A nanobody against a bacterial glutaredoxin family protein

The surface covered by the nanobody took in one face of a helix, a nearby strand and the surrounding loops of a bacterial glutaredoxin family protein. It was a largely acidic patch with some hydrophobic and aromatic side chains. All structures and outcomes here reflect a computer model's judgement of the interface, and none was measured in a laboratory.

Target sequence: MQQGNERVVVYGADWCGVTTGTLRHLDQIGVPYDYVDVDQDAAASQWVKDQNKGKELKPTLDIEGEVLSAPRDYMLDDALKRHGILA

Starting nanobody sequence: QVQLQESGGGLVQPGGSLRLSCAASGRTSSILGMGWFRQAPGKGREFVASIDGDDGSTDYTDSVKGRFTISRDNAKNTMYLQMNNLKPEDTATYYCARSGRLKFSRSEESVRHWGQGTQVTVSS

Backbone model:
């Protein structure tokens, strides 16, 4: 689900430490993103569940159509490189 | 999408106080940085104050330190700028700004969403 103007979209919740940790990593490596709070967006919440066999895993990332659920930083960096977002 | 609406501007005498509000609506989040910029007639837009989303750290341009206080009420999705001891040089249009990052940069290029602006005029 593409939302906003950035090549990376992060679906998560403000209270979720894994979500915040992923956002901090993206900030540190200089990768822009759109952040969607699934607690305030029922359609996004449902979309996240649809990607994860009914579970609202946080964070869920959409990188130009590739969906990663709670990826570790190295997995996220690998995906960003495959999409030409990270050098 | 996110919309930002400023309020609380007006005309005030030197030494007076105003409290600006910025109400956020739409897909808002308290973990992204927010701040204020201002623009006087014929000048560029300059950074005033910010509050980081992740730890609430604040930053101020030198000319407002000790006089302005930024704060945030996450339950109301509202940010405030308390402006005390106002001076004629504080006259400007004040813009609410929301970052796409946890920490708010002083650069306006990092701003993802702008408010429409509210006028502050400090005059006798």
């Amino acid at each position: 689900m593409q939302q906003g103007n950035e090549r990376v979209v992060v679906y998560g919740a403000d209270w979720c430490g894994v979500t915040t940790g992923t956002l901090r990593h993206l900030d540190q490596i200089g990768v822009p993103y759109d952040y969607v709070d699934v607690d305030q967006d029922a359609a996004a919440s449902q979309w996240v569940k649809d990607q994860n066999k009914g579970k609202e895993l946080k964070p869920t990332l959409d990188i130009e159509g590739e969906v990663l659920s709670a990826p570790r930083d190295y997995m996220l960096d690998d995906a960003l490189k495959r999409h030409g977002i990270l050098a | 999408q996110v919309q930002l609406q400023e309020s609380g501007g007006g005309l005030v005498q030197p030494g007076g106080s105003l409290r600006l509000s910025c109400a956020a609506s739409g897909r808002t989040s308290s973990i992204l940085g927010m701040g204020w910029f201002r623009q006087a007639p014929g000048k560029g837009r300059e950074f005033v104050a910010s509050i980081d989303g992740d730890d609430g750290s604040t930053d101020y341009t030198d000319s407002v330190k000790g006089r302005f206080t930024i704060s945030r009420d996450n339950a109301k999705n509202t940010m405030y700028l308390q402006m005390n001891n106002l001076k004629p040089e504080d006259t400007a249009t004040y813009y609410c700004a929301r970052s796409g990052r946890l920490k708010f940069s002083r650069s306006e290029e990092s701003v993802r969403h702008w408010g429409q602006g509210t006028q502050v005029t400090v005059s006798s």

Residues were numbered sequentially along each chain, without an antibody numbering scheme. On the target, the helix presented Thr20, Leu23, Arg24 and Asp27, the strand ran from Asp34 to Asp37, and the loop residues included Glu6, Asp14, Tyr33, Gln40 and Asp41. A script chose the replacements, all in the binder, and each mutant was compared with the baseline, the best design up to that point. The first baseline was the starting nanobody, which the model could not place reliably on the target.

Changing lysine 103 to histidine in CDR3 gave a poorer predicted binder, and the starting design was retained. The replacement exchanged a flexible, positive side chain for a mostly neutral ring. Neither design had a dependable position on the target, so no contacts could explain the difference.

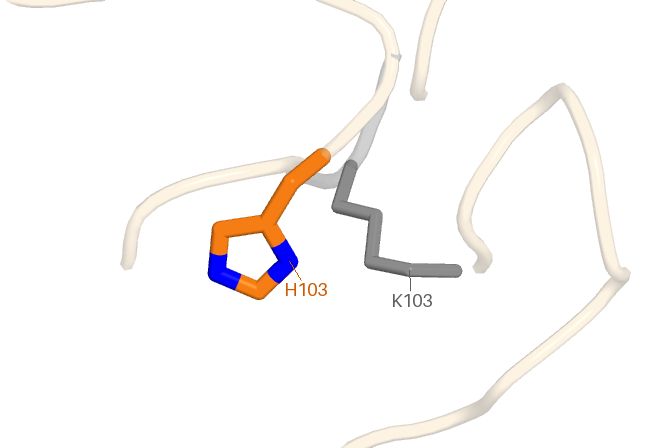
Binder lysine 103 to histidine, with no target residue close enough to draw; close-ups show the old side chain in gray, the new one in orange and target residues in blue. Dashes in these pictures mark polar contacts in a single prediction; the description keeps to bonds found in a majority of the models.

With serine 29 to glycine and serine 30 to asparagine together in CDR1, predicted affinity was far higher, and this mutant became the baseline. The nanobody now had a defined position. Its Gly29 lay lightly against the target's Asp14, Tyr35, Asp37 and Gln40, while the backbone of its Asn30 formed a hydrogen bond to Asp14. Glycine takes little room and allows unusual backbone angles, which may have let the loop settle against the strand, but the gain could not be assigned to either replacement alone.

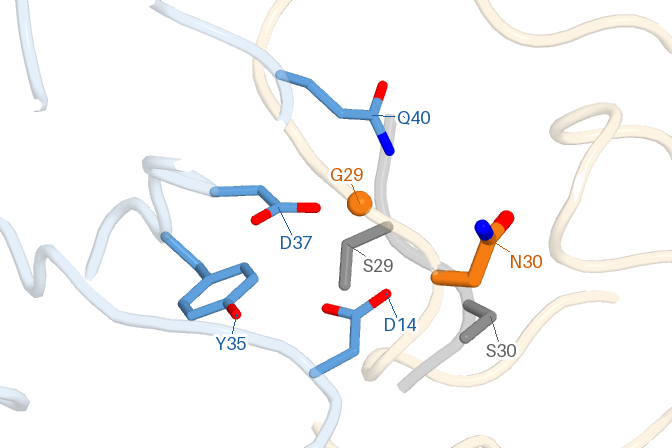
Binder serine 29 to glycine and serine 30 to asparagine, with target Asp14, Tyr35, Asp37 and Gln40.

The CDR3 mutant arginine 112 to serine scored about level with the baseline and was not adopted. The arginine had rested against the target's Glu6 and formed salt bridges with Glu6 and Asp34, whereas the short, neutral serine made no lasting contact. The binder's Arg101 also lost a hydrogen bond to the backbone of target Asp27. That these losses cost so little suggested that the salt bridges were dispensable in this design.

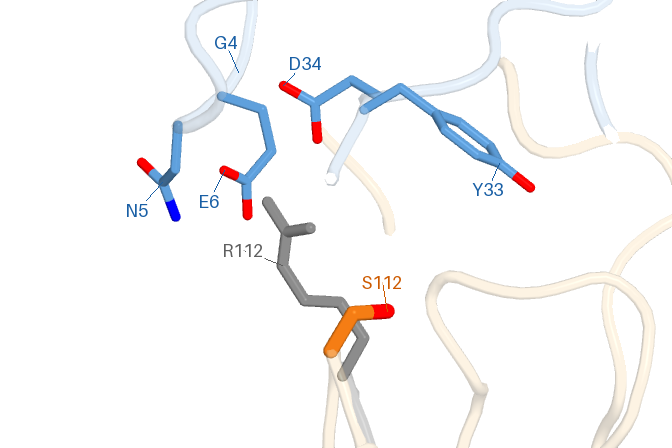
Binder arginine 112 to serine, with target Glu6, Tyr33 and Asp34 among the residues shown.

Leucine 102 to tyrosine, also in CDR3, was predicted to be severely damaging, and the leucine stayed. It had packed against Leu23 and Arg24 on the target helix, with its backbone hydrogen bonded to Asp27. With tyrosine, the nanobody could no longer be placed with confidence. Leucine suits both another leucine and the hydrocarbon stem of an arginine, and a larger, rigid ring probably fitted that surface badly.

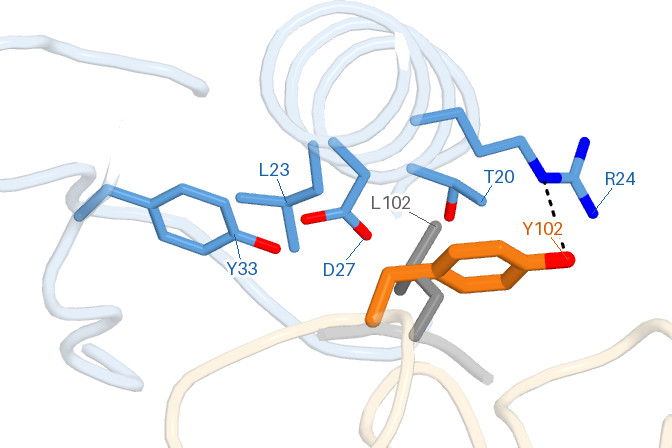
Binder leucine 102 to tyrosine, with target Thr20, Leu23, Arg24, Asp27 and Tyr33.

In CDR1, leucine 32 to arginine scored far below the baseline and was discarded. The leucine had packed against the target's Tyr33. Arginine kept that contact and added a hydrogen bond to the Tyr33 backbone, but the binder lost hydrogen bonds from Asn77, in the framework, to target Gln40 and from the Gly100 backbone, in CDR3, to Tyr33. The long, charged side chain seemed to have gained a local bond at the expense of the wider fit.

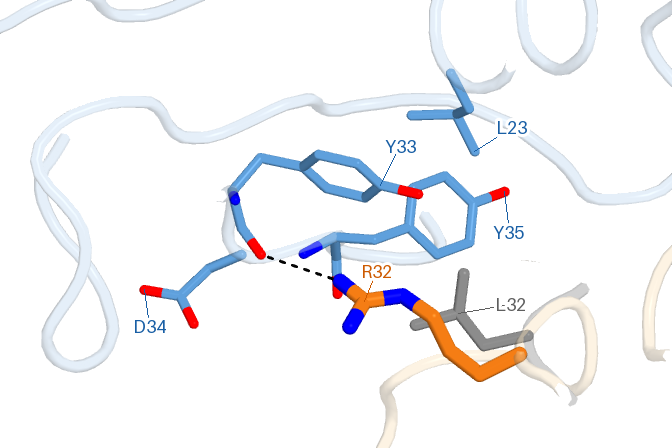
Binder leucine 32 to arginine, with target Leu23, Tyr33, Asp34 and Tyr35.

Predicted affinity was much lower with glycine 29 to proline, so the glycine was kept. Where glycine had only brushed the target, proline pressed against Tyr35. The binder meanwhile lost the packing of Leu32 on target Tyr33, the hydrogen bond from Asn77 to Gln40 and the backbone bond from Gly100 to Tyr33. Proline adds bulk and constrains the backbone, and either could have shifted CDR1 and its neighbours.

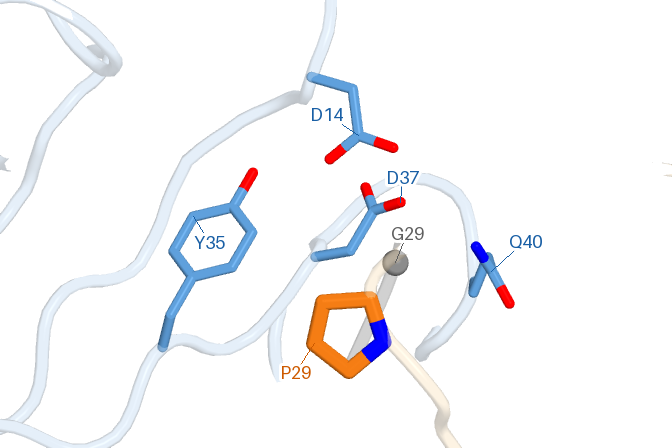
Binder glycine 29 to proline, with target Asp14, Tyr35, Asp37 and Gln40.

Leucine 102 to asparagine made a far poorer predicted binder and was rejected. Leucine's contacts with target Leu23, Arg24 and Asp27 gave way to an uncertain placement of the whole nanobody. Asparagine is close to leucine in size but polar, so this result and the tyrosine one together suggested that the helix needed both hydrophobic character and the proper shape.

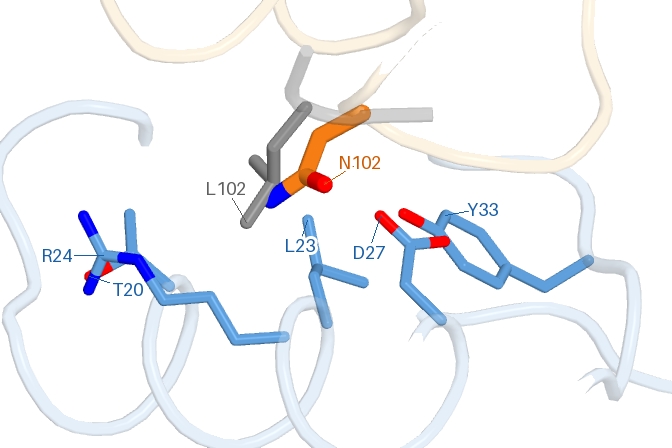
Binder leucine 102 to asparagine, with target Thr20, Leu23, Arg24, Asp27 and Tyr33.

The replacement of leucine 32 to tyrosine was expected to hurt badly, and the baseline stood. Instead of packing on the target's Tyr33, the new ring lay against Tyr35 and made a hydrogen bond to its backbone. The binder's Ile31 lost its packing on target Thr20, and Gly100 again lost its bond to Tyr33. As with arginine, a larger side chain appeared to find a new partner while unsettling the contacts around it.

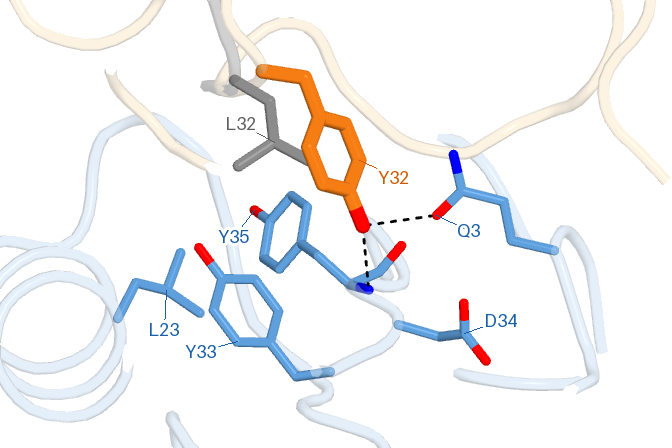
Binder leucine 32 to tyrosine, with target Leu23, Tyr33, Asp34 and Tyr35 among the residues shown.

A mutant combining asparagine 30 to leucine in CDR1 with glycine 100 to alanine in CDR3 scored well below the baseline and was dropped. Leu30 retained the backbone hydrogen bond to target Asp14. Ala100, however, only grazed target Tyr33, where glycine had made a backbone hydrogen bond, and the binder's Ile31 came away from Thr20. The added methyl group may have crowded a close approach, or leucine may have been ill suited to its acidic neighbour; the two effects could not be separated.

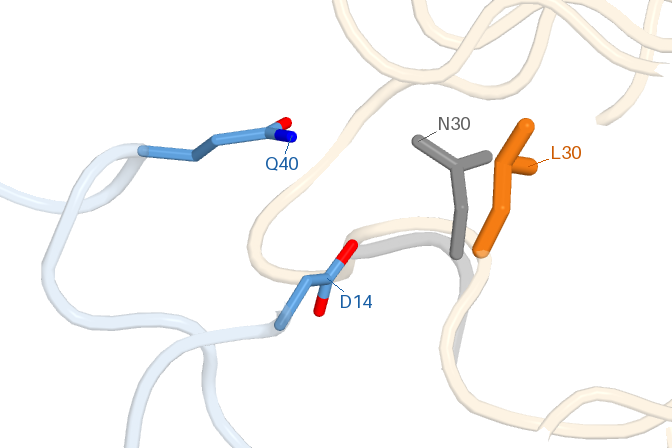
Binder asparagine 30 to leucine, with target Asp14 and Gln40.

For leucine 32 to asparagine, predicted affinity was far lower, and leucine again remained. The baseline's packing against target Tyr33 was replaced by a complex too uncertain to interpret. Since extra bulk could not be blamed here, the likeliest reading of the variants at this position was that Tyr33 favored a nonpolar partner of moderate size.

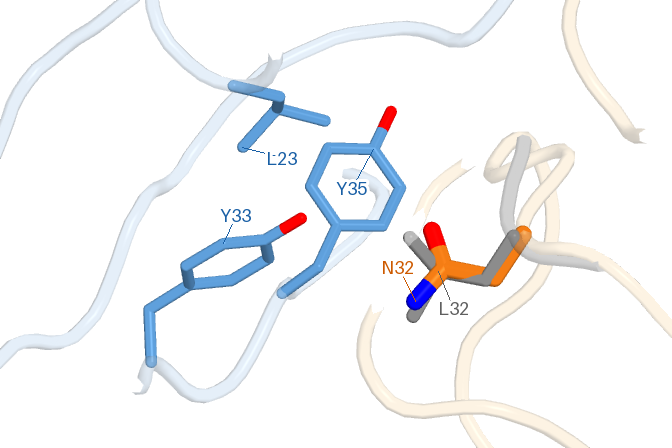
Binder leucine 32 to asparagine, laid onto the earlier design's pose, with target Leu23, Tyr33 and Tyr35.

Arginine 112 to lysine was predicted to be advantageous and was carried forward as the new baseline. Lysine preserved the packing on target Glu6 and the salt bridges with Glu6 and Asp34, and added a hydrogen bond to the backbone of Tyr33. Its compact charged tip may have fitted among these groups better than the broad end of arginine. Because serine had scored about the same as arginine, the gain probably reflected how the charge was positioned more than its mere presence.

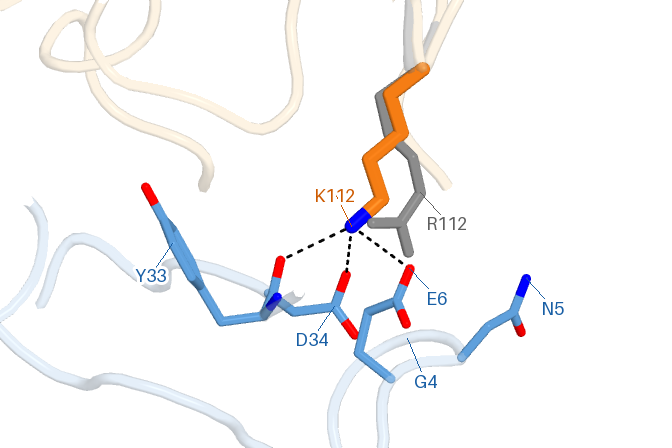
Binder arginine 112 to lysine, with target Glu6, Tyr33 and Asp34 among the residues shown.

The mutant carrying glycine 29 to lysine was a much poorer predicted binder and was set aside. Glycine had sat close to the target's Asp14, Tyr35, Asp37 and Gln40, and with lysine the model found no reliable arrangement. The nearby aspartates might have attracted a positive charge, but the loop apparently lacked room for the side chain or depended on glycine's backbone freedom.

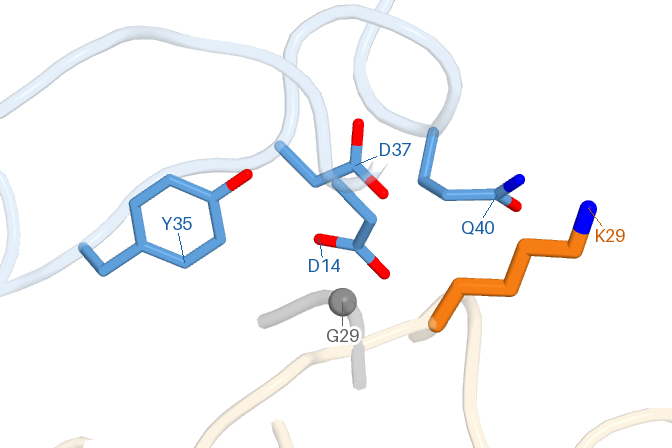
Binder glycine 29 to lysine, with target Asp14, Tyr35, Asp37 and Gln40.

Glycine 29 to arginine scored far below the baseline, which was left unchanged. The light contacts of glycine with target Asp14, Tyr35, Asp37 and Gln40 again gave way to an undefined complex. Even a side chain well suited to pairing with carboxylates did not compensate, supporting the inference that shape mattered more than charge here.

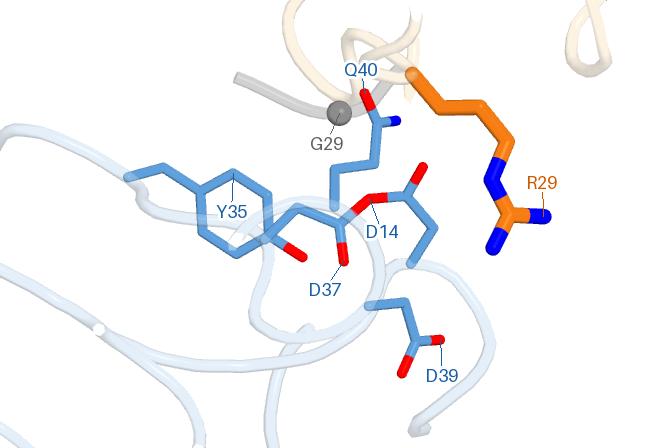
Binder glycine 29 to arginine, laid onto the earlier design's pose, with target Asp14, Tyr35, Asp37, Asp39 and Gln40.

Asparagine 30 to tyrosine was expected to hurt considerably and was not kept. Tyrosine maintained the backbone hydrogen bond to target Asp14 and also packed against that residue, while Asp54 in the binder's CDR2 gained a salt bridge with target Arg24. These contacts did not explain the decline, but they showed that a richer interface need not be a better predicted one.

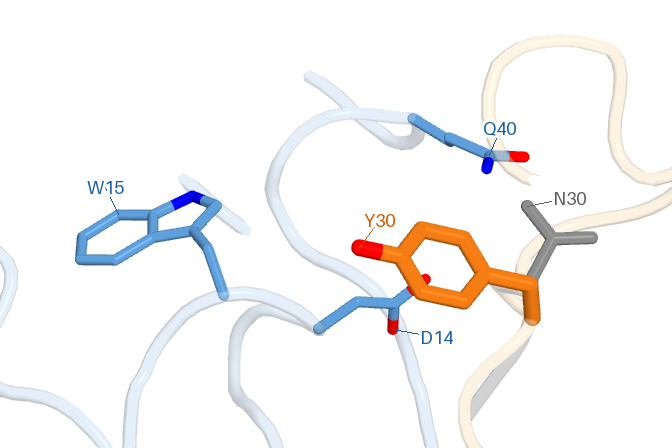
Binder asparagine 30 to tyrosine, with target Asp14, Trp15 and Gln40.

Together, arginine 27 to lysine in CDR1 and lysine 112 to leucine in CDR3 were predicted to be highly damaging, and neither was retained. The binder's Lys27 kept the arginine's main-chain hydrogen bond with target Asp37 and its packing on Asp41, and also touched Gln40. Leu112 had no steady partner, giving up lysine's contacts with target Glu6, Asp34 and the Tyr33 backbone. A hydrophobic group beside those acids was a plausible cause, although neither replacement was tested alone.

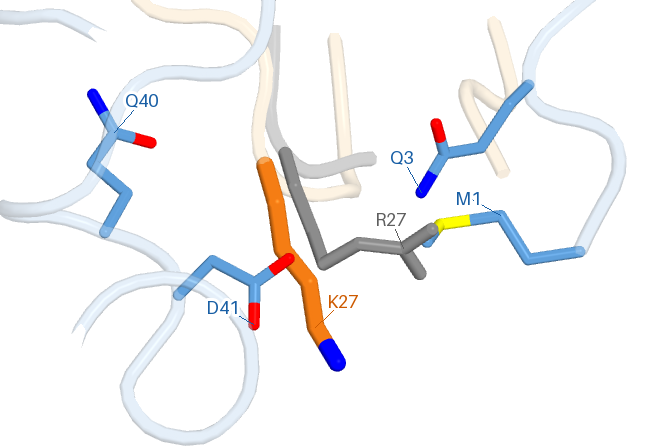
Binder arginine 27 to lysine, with target Gln40 and Asp41 among the residues shown.

With threonine 28 to tyrosine in CDR1, the design scored above the baseline and took its place. Both side chains made only glancing contact with the target's Tyr35 and Asp37. Elsewhere, the backbone of binder Gly26 gained a hydrogen bond to target Gln40, and Lys112 lost its bond to the Tyr33 backbone. The tyrosine may have helped indirectly by adjusting how CDR1 sat, since its own contacts did not account for the gain.

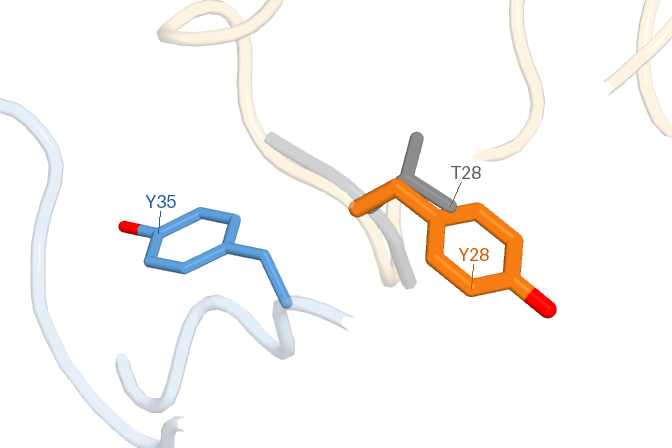
Binder threonine 28 to tyrosine, with target Tyr35.

Leucine 102 to tyrosine, now made on the baseline containing Tyr28 and Lys112, gave far lower predicted affinity and was rejected. Leucine had still packed on target Leu23 and Arg24 and bonded through its backbone to Asp27, and tyrosine once more left the binder without a trustworthy position. The gains elsewhere had evidently not made the helix contact more forgiving.

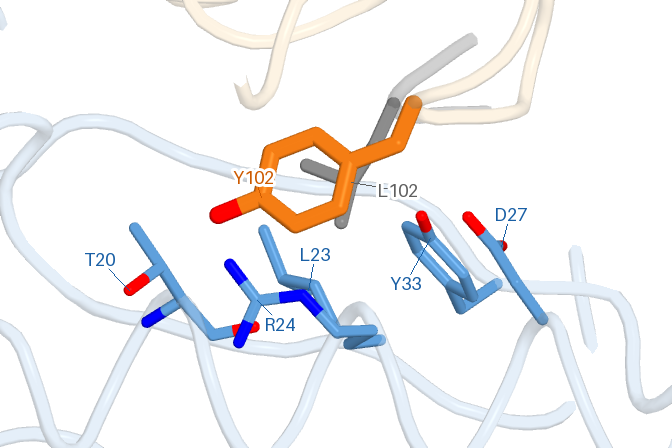
Binder leucine 102 to tyrosine, with target Thr20, Leu23, Arg24, Asp27 and Tyr33.

Pairing asparagine 30 to histidine with isoleucine 31 to threonine in CDR1 produced a poorer predicted binder, so the baseline held. His30 kept the backbone bond to target Asp14 and added packing and a further hydrogen bond there. Ile31 had packed across target Asp14, Thr20, Leu23 and Tyr35, whereas threonine hydrogen bonded to Asp14 and packed only on Tyr35. The binder's Leu102 gained contact with Thr20, and its Gly26 lost the bond to Gln40. New polar bonds may have been poor compensation for hydrophobic packing on the helix, though either replacement could have been responsible.

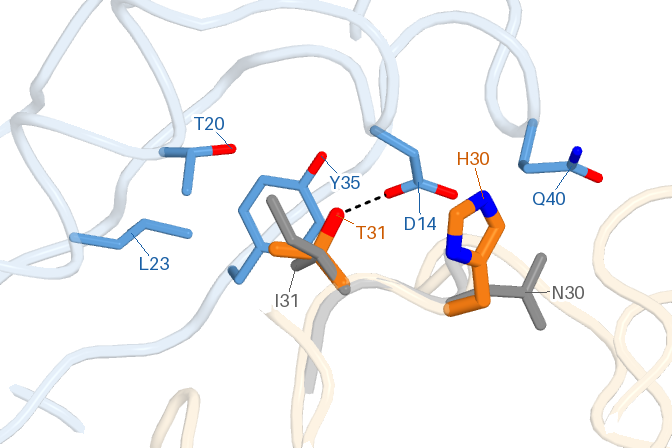
Binder asparagine 30 to histidine and isoleucine 31 to threonine, with target Asp14, Thr20, Leu23, Tyr35 and Gln40.

Arginine 27 to asparagine with glycine 29 to tryptophan scored far below the baseline and was discarded. In that baseline the binder's Arg27 had packed on target Val36 and Asp41, formed a salt bridge with Asp41 and shared a main-chain hydrogen bond with Asp37, while Gly29 had skimmed the surface. The mutant could not be positioned reliably. Tryptophan's bulk fitted the pattern already seen at position 29, but losing the arginine's charge may also have contributed.

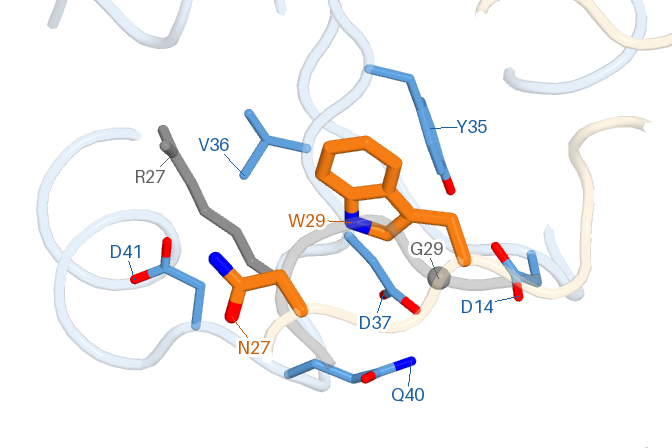
Binder arginine 27 to asparagine and glycine 29 to tryptophan, with target Asp14, Tyr35, Val36, Asp37, Gln40 and Asp41.

The best design overall carried threonine 28 to tyrosine, serine 29 to glycine, serine 30 to asparagine and arginine 112 to lysine. It was a far better predicted binder than the starting nanobody, and its interface was modelled with confidence.

Final nanobody sequence: QVQLQESGGGLVQPGGSLRLSCAASGRYGNILGMGWFRQAPGKGREFVASIDGDDGSTDYTDSVKGRFTISRDNAKNTMYLQMNNLKPEDTATYYCARSGRLKFSRSEESVKHWGQGTQVTVSS

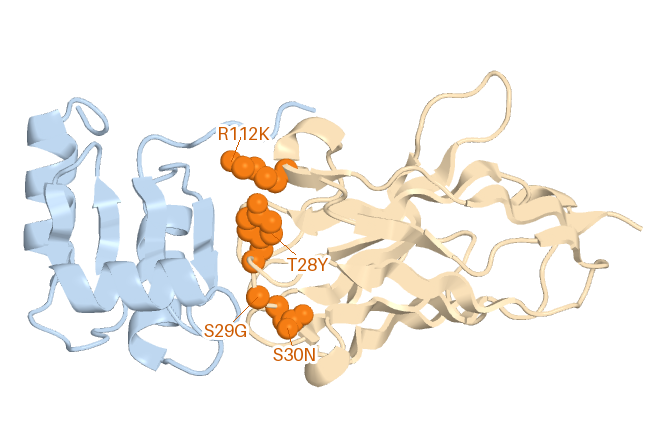
The final complex, with the target in pale blue, the binder in pale orange and the side chains that differ from the start as orange spheres.

The predictions favored a binder that laid CDR1 closely along the target strand and covered the helix with medium-sized hydrophobic side chains. The binder's Leu102 sat on target Leu23 and Arg24, and its Ile31 spanned Asp14, Thr20, Leu23 and Tyr35. Leucine was also preferred at binder position 32, although its packing on target Tyr33 was not among the final design's main contacts. Glycine was favored at 29, asparagine at 30, where the backbone bonded to target Asp14, and tyrosine at 28.

Around this core, the predictions favored complementary charges: binder Lys112 with target Glu6 and Asp34, Arg27 with Asp41, Arg101 with Asp27, and Asp54 with Arg24. Hydrogen bonds ran from the binder's Gly26 backbone and Asn77 to target Gln40, and from its Arg27 backbone to Asp37. Of the charged positions, only 112 was varied alone, and the case for keeping binder Arg27, Ile31 and Gly100 rested on their contacts and on combined replacements. The changes to avoid, as modelled, were bulk or rigidity at binder position 29, larger or polar side chains at 32 and 102, and tyrosine at 30, even when they offered a new local contact.